# A minibinder against a Chitinophaga PH domain-containing protein

The binder covers a surface of this Chitinophaga PH domain-containing protein where an exposed strand edge runs beside helices bearing aromatic, aliphatic and charged side chains.

Target sequence: MRKEKKPHVILKIFNRNGGEGEFTKIITEENQSSYTAQLKGLPEEEKGLIIYKKDENNWFLITKSRVRFASEGIGYELFLEDVDSVGYCRESFEAYSTKFRLSDKNGHDYIVHFDKKDDFITMTQTIYFWNQR

Starting binder, 75 residues: GRRASKTIEVEGRRITVRARLPKVRGPAAQLEPFLEQLPELEGLSERGFNRVLFAYLRLYWRLLEEEERREAARR

Folding the sequences together gives this model.
């Protein structure tokens, strides 16, 4: 069993790495209604923490136990225990793209894009911390 | 700003990862020292590239924590 990071530590790392951006927000009581579809079905003890949302077809949600995301309108969910690795795509730095890769224990790769360089950096650094063993 | 470096071995190559705190902090600015080192990483596999990048981020975080500690002590 992988040990989950505490929510307040995840938020601390997020804020230290730049915090909220154009598309990236900390989820609060005041803004959670903007993310109803993304938060649907989460158990009460598992709060949504951080969300990148460009539109309904491109978003990425972090909770203490899982990530949920949509890329080009296709939705995915990965529990922390099923994630093998996360990593940058080399072309994100050489061709100025914003691709990030998640790999699950079955060898499947998921490519996500975080528009805006600042949103890309803060989200990916937070996902990296979230996944550290 | 403060600086740090660490030499690691990746895919049979010795690579010195160098980090510094930028004058103007921001998510994009924190990667500038790593971007300067990109040519040194030519030929590494995707896995090797990520090992160097994450080593860089750990150095950067350490510098940031030390700076925050120093600022808190000054107050």
């Amino acid at each position: 069993m992988r040990k989950e990071k505490k929510p307040h530590v995840i938020l601390k790392i997020f804020n230290r790495n730049g915090g909220e951006g154009e598309f990236t927000k900390i989820i609060t009581e005041e803004n959670q209604s903007s993310y109803t579809a993304q938060l649907k079905g989460l158990p009460e003890e598992e709060k949504g923490l951080i969300i990148y949302k460009k539109d309904e077809n491109n978003w990425f949600l972090i909770t203490k136990s899982r990530v949920r995301f949509a890329s080009e309108g296709i939705g995915y969910e990965l529990f922390l225990e099923d994630v093998d690795s996360v990593g940058y795509c080399r072309e994100s730095f050489e061709a100025y793209s914003t691709k990030f890769r998640l790999s699950d224990k079955n060898g499947h790769d998921y490519i996500v894009h975080f528009d805006k360089k600042d949103d890309f950096i803060t989200m990916t650094q937070t996902i990296y911390f979230w996944n550290q063993r | 700003g403060r600086r740090a470096s660490k030499t690691i071995e990746v895919e049979g190559r010795r690579i010195t990862v160098r980090a510094r705190l930028p004058k103007v902090r921001g998510p994009a600015a924190q990667l500038e020292p790593f971007l300067e080192q990109l040519p040194e990483l030519e030929g590494l596999s995707e896995r090797g590239f990520n090992r160097v990048l994450f080593a860089y981020l750990r150095l950067y975080w350490r510098l940031l924590e030390e700076e925050e500690r120093r600022e808190a002590a000054r107050r």

The binder's first helix lies against target Phe93, Asp118 and Ile121. Its second runs from the target strand at Tyr88, past Gln125 and Tyr128, to Arg16. All structures and binding changes here are computed predictions, not observations.

## Glu46 to Lys, Glu68 to Arg

With Glu46 to Lys and Glu68 to Arg, the binder's predicted hold loosens. Binder Glu46 originally hydrogen-bonds to the backbone of target Arg90, while binder Glu68 grazes target Arg16. The candidate cannot be placed reliably, but positive charges near two arginines suggest repulsion.

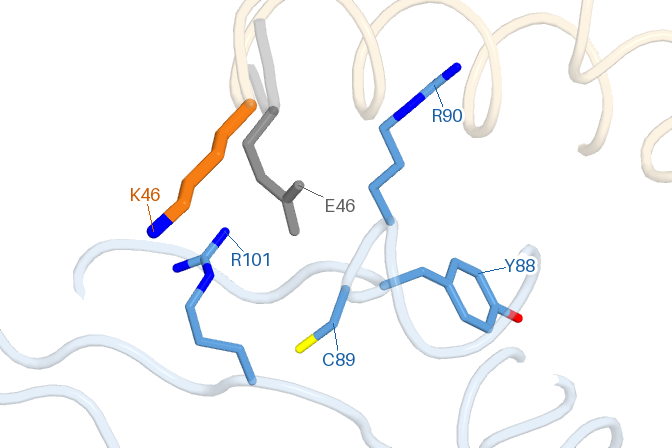
Glu46 to Lys, with the old side chain gray, the new one orange, and target Tyr88, Cys89, Arg90 and Arg101 blue. These views use one predicted model apiece and draw its polar contacts as dashes; a bond that most other predictions lack is treated as absent in the text.

## Glu42 to Ser, Asn50 to Leu

The modelled complex carrying Glu42 to Ser and Asn50 to Leu is weaker than the running best, and its geometry is uncertain. Binder Glu42 only brushes target Arg90. The likelier cost is losing the hydrogen bond from binder Asn50 to the target's Tyr88 backbone, which leucine cannot replace.

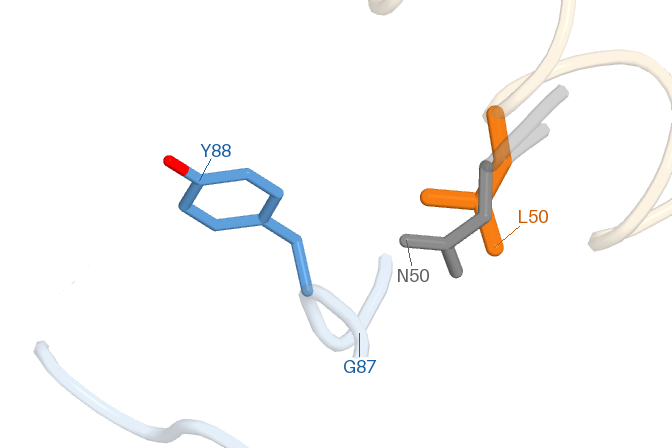
Asn50 to Leu beside target Gly87 and Tyr88.

## Asn50 to Met, Leu57 to Met

For Asn50 to Met with Leu57 to Met, predicted binding deteriorates, and no dependable arrangement emerges. Methionine also forfeits the bond to the strand edge, though disturbing binder Leu57's contact with target Gln125 may contribute.

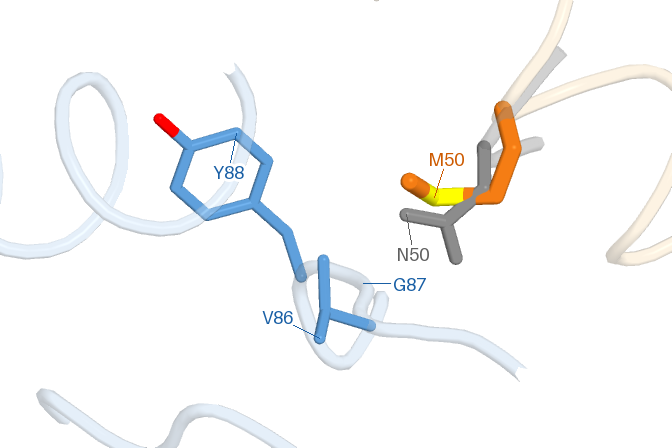
Asn50 to Met beside target Val86, Gly87 and Tyr88.

## Leu31 to Gln, Glu68 to Asn

Leu31 to Gln with Glu68 to Asn is a predicted regression from the running best. Binder Leu31 rests against target Phe93 and Ile121, a greasy patch that plausibly disfavors an amide, whereas binder Glu68 is peripheral. The new contacts are unresolved.

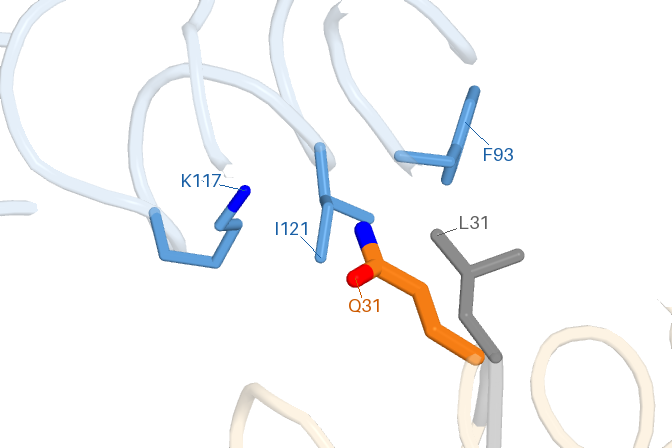
Leu31 to Gln, overlaid on the earlier pose, near target Phe93, Lys117 and Ile121.

## Glu42 to Met, Phe49 to Asn

Glu42 to Met with Phe49 to Asn is predicted to be roughly affinity-neutral. Binder Met42 finds no lasting partner, and Asn49 keeps target Phe93 but loses Arg90. Binder Phe34 replaces Leu31 and Leu35 against target Phe93, perhaps offsetting the losses. The starting design remains the running best.

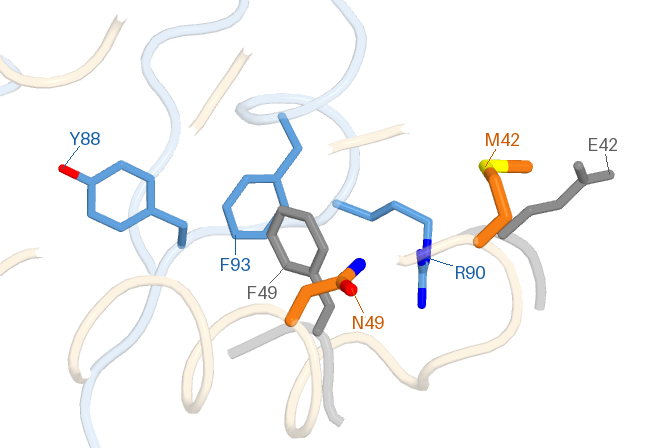
Phe49 to Asn and Glu42 to Met with target Tyr88, Arg90 and Phe93.

## Asn50 to Leu, Trp61 to Thr

In the model, the candidate with Asn50 to Leu and Trp61 to Thr binds less favorably, without a well-defined position. It gives up the strand hydrogen bond and also the large ring that touches target Ile13 and bonds to Asn17. Either loss could matter.

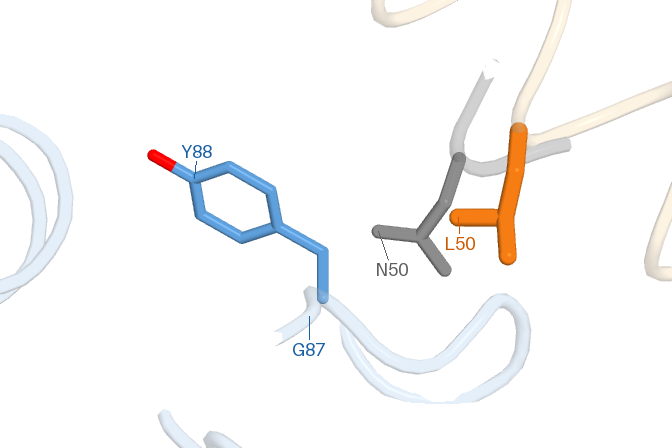
Asn50 to Leu next to target Gly87 and Tyr88.

## Asn50 to Val, Trp61 to Leu

Given Asn50 to Val and Trp61 to Leu, the binder's grip is expected to slacken. Its placement is unclear, but neither new side chain can hydrogen-bond to target Tyr88 or Asn17. Every candidate replacing binder Asn50 fares worse, suggesting that its amide matters, although none changes it alone.

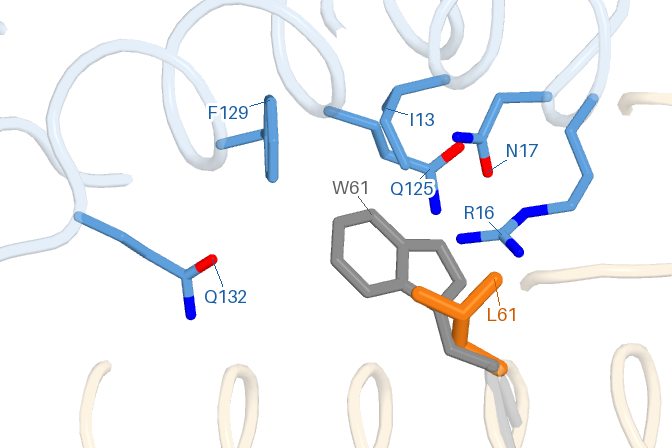
Trp61 to Leu, overlaid on the earlier pose, near target Ile13, Arg16, Asn17 and Phe129.

## Leu57 to Val, Glu68 to Thr

The computed complex with Leu57 to Val and Glu68 to Thr is about as tight as the running best. The smaller valine still reaches target Gln125, and threonine surrenders only a glancing contact with target Arg16. Neither mutation is kept.

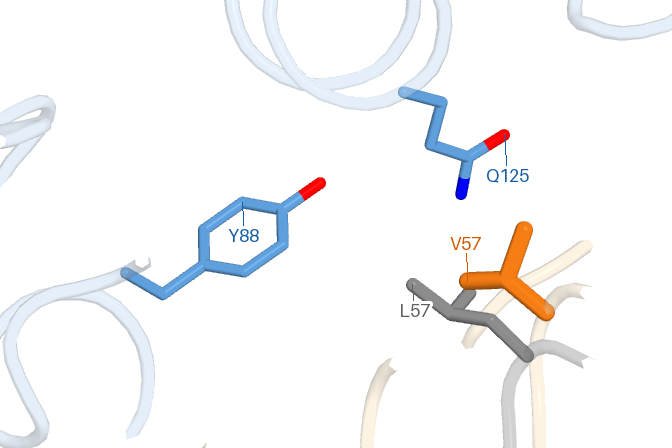
Leu57 to Val with target Tyr88 and Gln125.

## Leu35 to Phe, Leu41 to Phe

For Leu35 to Phe with Leu41 to Phe, predicted binding is essentially unchanged. Binder residue 35 still meets target Phe93, and residue 41 bonds to target Arg90 through the binder's backbone, which either side chain allows. Binder Glu68 settles against target Arg16, but the starting design stays in place.

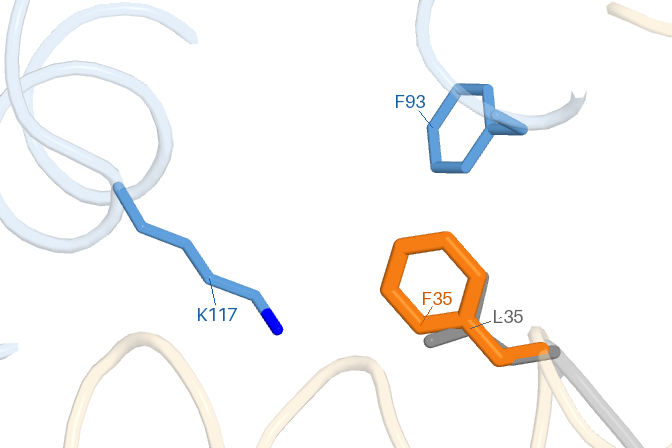
Leu35 to Phe near target Phe93 and Lys117.

## Phe49 to Met, Leu64 to Ile

Phe49 to Met with Leu64 to Ile is a large predicted improvement, and becomes the running best. Binder Met49 keeps target Phe93 but releases Arg90, while binder Ile64 eases off target Arg16. Binder Phe34 takes over from Leu31 and Leu35 against target Phe93, and binder Leu41 loses its backbone bond.

Flexible methionine may let the helices settle better around that ring. However, the neutral Asn49 candidate shows a similar rearrangement, so the contacts alone do not explain the gain.

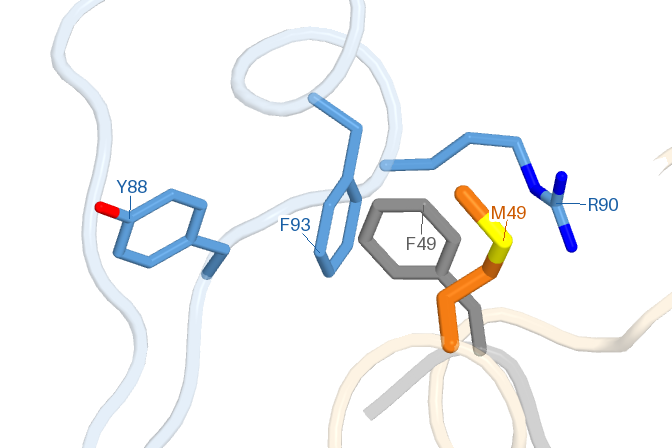
Phe49 to Met with target Tyr88, Arg90 and Phe93.

## Leu53 to Phe, Leu57 to Lys

Leu53 to Phe with Leu57 to Lys sharply reduces predicted affinity. Binder residue 53 still contacts target Tyr88 and Phe93, and binder residue 57 still meets target Gln125. Binder Gln30 loses target Asn17, while binder Arg47 gains a salt bridge to target Asp84. Extra bulk or a partly buried charge may be shifting the binder.

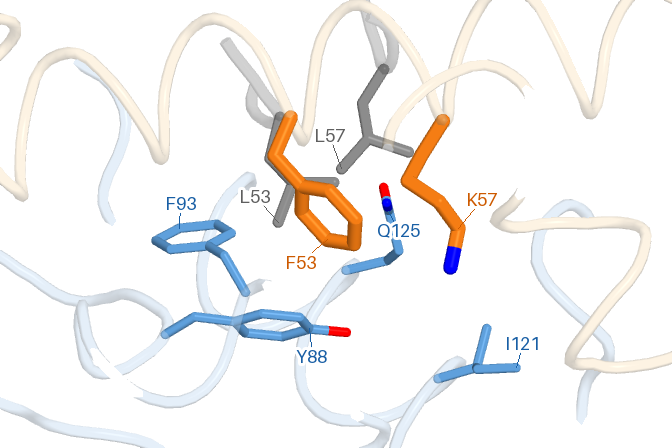
Leu53 to Phe and Leu57 to Lys with target Tyr88, Phe93, Ile121 and Gln125.

## Gln30 to His, Leu31 to Tyr

As modelled, Gln30 to His with Leu31 to Tyr makes binding less favorable. Histidine stays against target Asn17 but drops the hydrogen bond to its backbone. Tyrosine reaches beyond target Ile121 to touch Gln125 and bond to Tyr88, yet binder Trp61 and Glu65 lose their polar links to target Asn17 and Arg16. The local gain apparently fails to cover these losses.

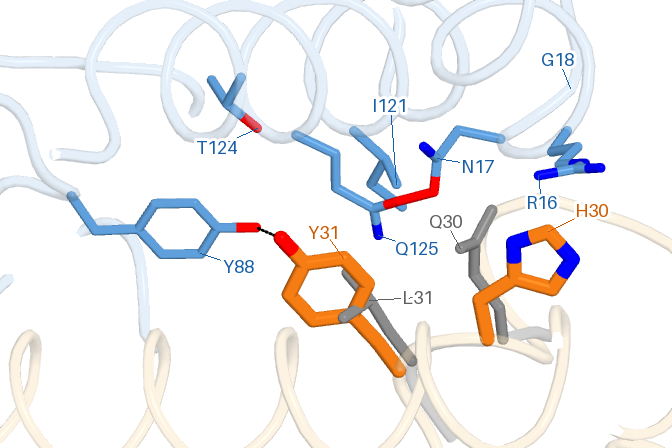
Gln30 to His and Leu31 to Tyr with target Asn17, Tyr88, Ile121 and Gln125.

## Glu46 to Met, Phe54 to Arg

With Glu46 to Met and Phe54 to Arg, the predicted hold loosens greatly, leaving no trustworthy pose. In the running best, binder Glu46 bonds to the target's Arg90 backbone and pairs with its Arg101, and methionine can do neither. Arginine meanwhile puts a charge where a ring lies against target Tyr128. Both changes plausibly hurt.

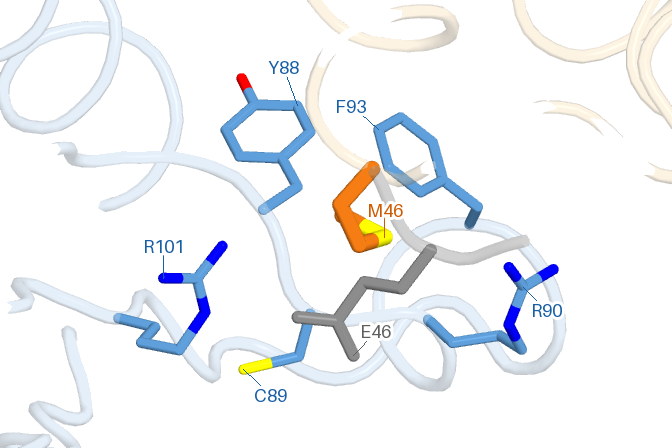
Glu46 to Met near target Cys89, Arg90 and Arg101.

## Ala28 to Arg, Trp61 to Gln

The complex with Ala28 to Arg and Trp61 to Gln is predicted to be tighter, and both mutations carry forward. Where alanine hardly reaches the target, arginine lies along target Lys117 and forms a salt bridge with Asp118. Glutamine preserves the hydrogen bond to target Asn17 and adds one to Arg16. Long polar side chains seem to suit these edges of the site.

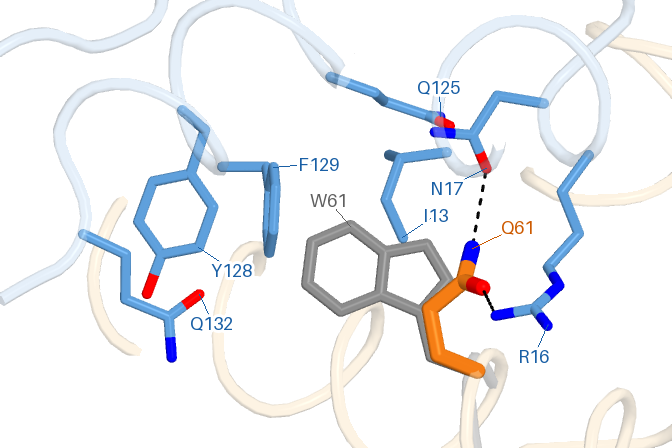
Trp61 to Gln near target Ile13, Arg16, Asn17 and Phe129.

## Pro27 to Tyr, Leu38 to Asn

For Pro27 to Tyr with Leu38 to Asn, computed binding deteriorates severely. Compact proline nestles among target Gly18, Asp118, Ile121 and Thr122, whereas tyrosine merely skims target Arg16 to Gly18. Asparagine loses leucine's contact with target Phe93, and binder Phe34 lets go too. The first helix seems unseated, despite a new salt bridge from binder Glu32 to target Lys117.

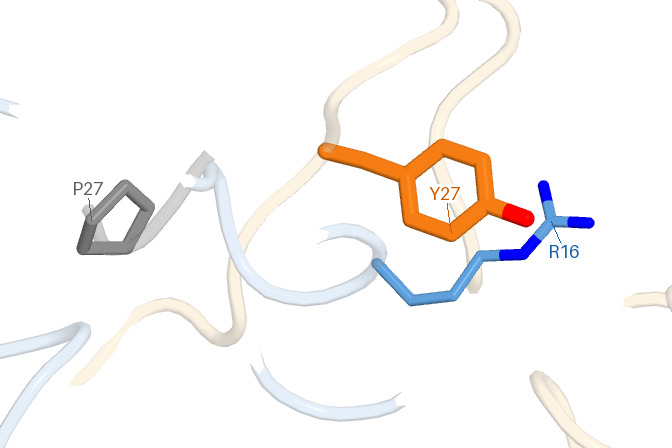
Pro27 to Tyr near target Arg16, with the old binder overlaid on the new pose.

## Leu31 to Met, Arg58 to Glu

Leu31 to Met with Arg58 to Glu is a predicted improvement, and becomes the running best. Methionine maintains the contact with target Ile121, while glutamate keeps the hydrogen bond to target Tyr128 and adds one to Gln132. That bond may help, though its effect is not isolated. Binder Pro27 slips off target Thr122.

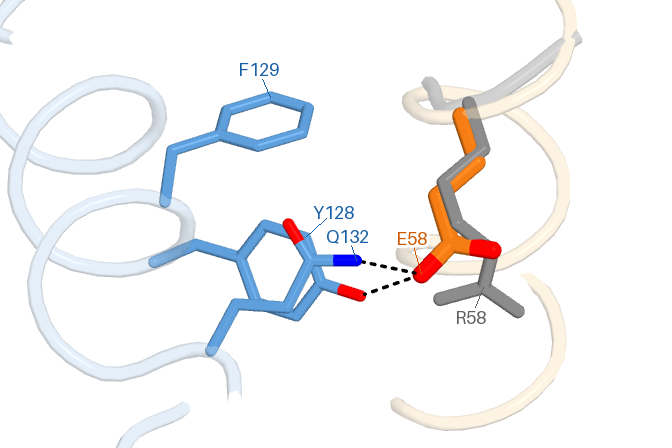
Arg58 to Glu with target Tyr128, Phe129 and Gln132.

## Arg28 to Tyr, Glu58 to Asp

Arg28 to Tyr with Glu58 to Asp is predicted to reduce affinity. Aspartate retains the bonds to target Tyr128 and Gln132, but tyrosine trades the salt bridge with target Asp118 for contact with Lys117, the likelier cost. Binder Gln61 also loses its bond to target Arg16.

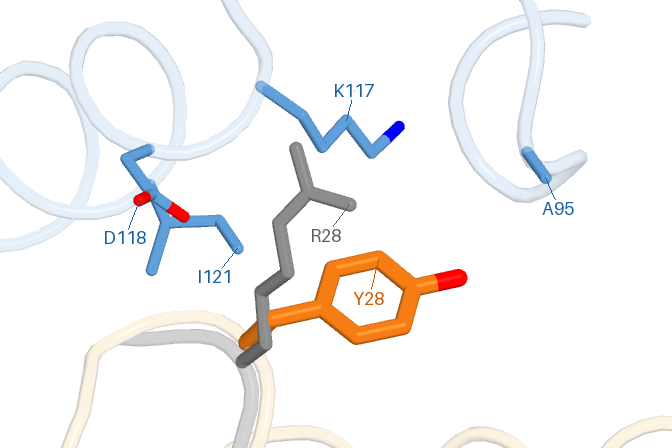
Arg28 to Tyr near target Lys117, Asp118 and Ile121.

## Leu53 to Pro, Leu57 to Ile

In the model, the candidate with Leu53 to Pro and Leu57 to Ile binds far less favorably. Proline still touches target Tyr88 and Phe93 but, lacking a backbone NH, probably distorts the second helix. Isoleucine keeps target Gln125 and loses Phe129. Nearby, binder Phe54 leaves target Val86, and binder Glu58 loses its bond to target Tyr128.

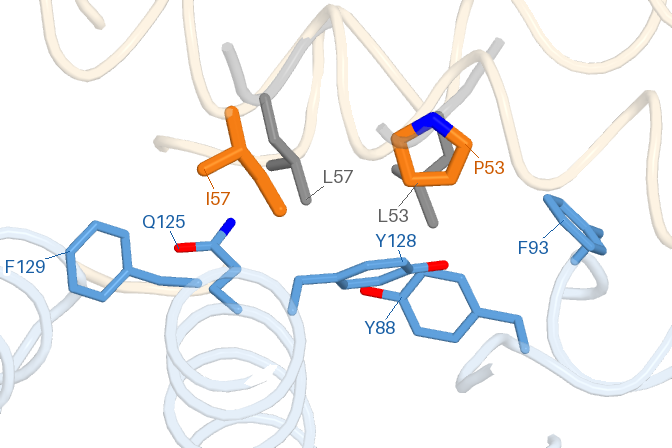
Leu53 to Pro and Leu57 to Ile with target Tyr88, Phe93, Gln125 and Phe129.

## What this target wants from a binder

The best design overall carries Ala28 to Arg, Leu31 to Met, Phe49 to Met, Arg58 to Glu, Trp61 to Gln and Leu64 to Ile. It is predicted to bind far better than the start, with a confidently modelled interface.

Final sequence: GRRASKTIEVEGRRITVRARLPKVRGPRAQMEPFLEQLPELEGLSERGMNRVLFAYLELYQRLIEEEERREAARR

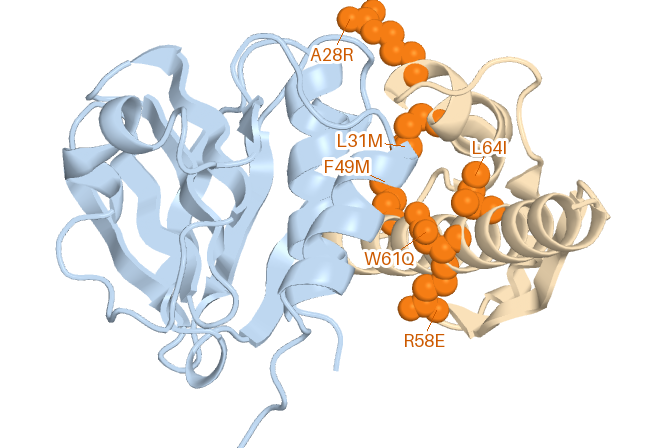
The final complex, with the target pale blue, the binder pale orange and side chains that differ from the start as orange spheres.

The predictions favor a hydrophobic center: binder Phe34, Leu38, Met49 and Leu53 around target Phe93, compact binder Pro27 and flexible Met31 on target Ile121, and binder Phe54 against target Tyr128. Binder position 57 appears to suit an aliphatic side chain.

Around that center, they favor matched polar partners. These are an amide at binder position 50 for the target's Tyr88 backbone, an acid at 46 for target Arg90 and Arg101, and arginine at 28 for target Asp118. Binder Glu58 serves target Tyr128 and Gln132, while binder Gln61, Glu65 and Glu68 surround target Arg16.

They disfavor nonpolar replacements for binder Asn50, loss of the acid at 46, aromatic bulk at 27, 28, 31 or 53, positive charge at 54 or 57, and proline within the second helix. Because the mutations come in pairs, each single-position preference remains an inference.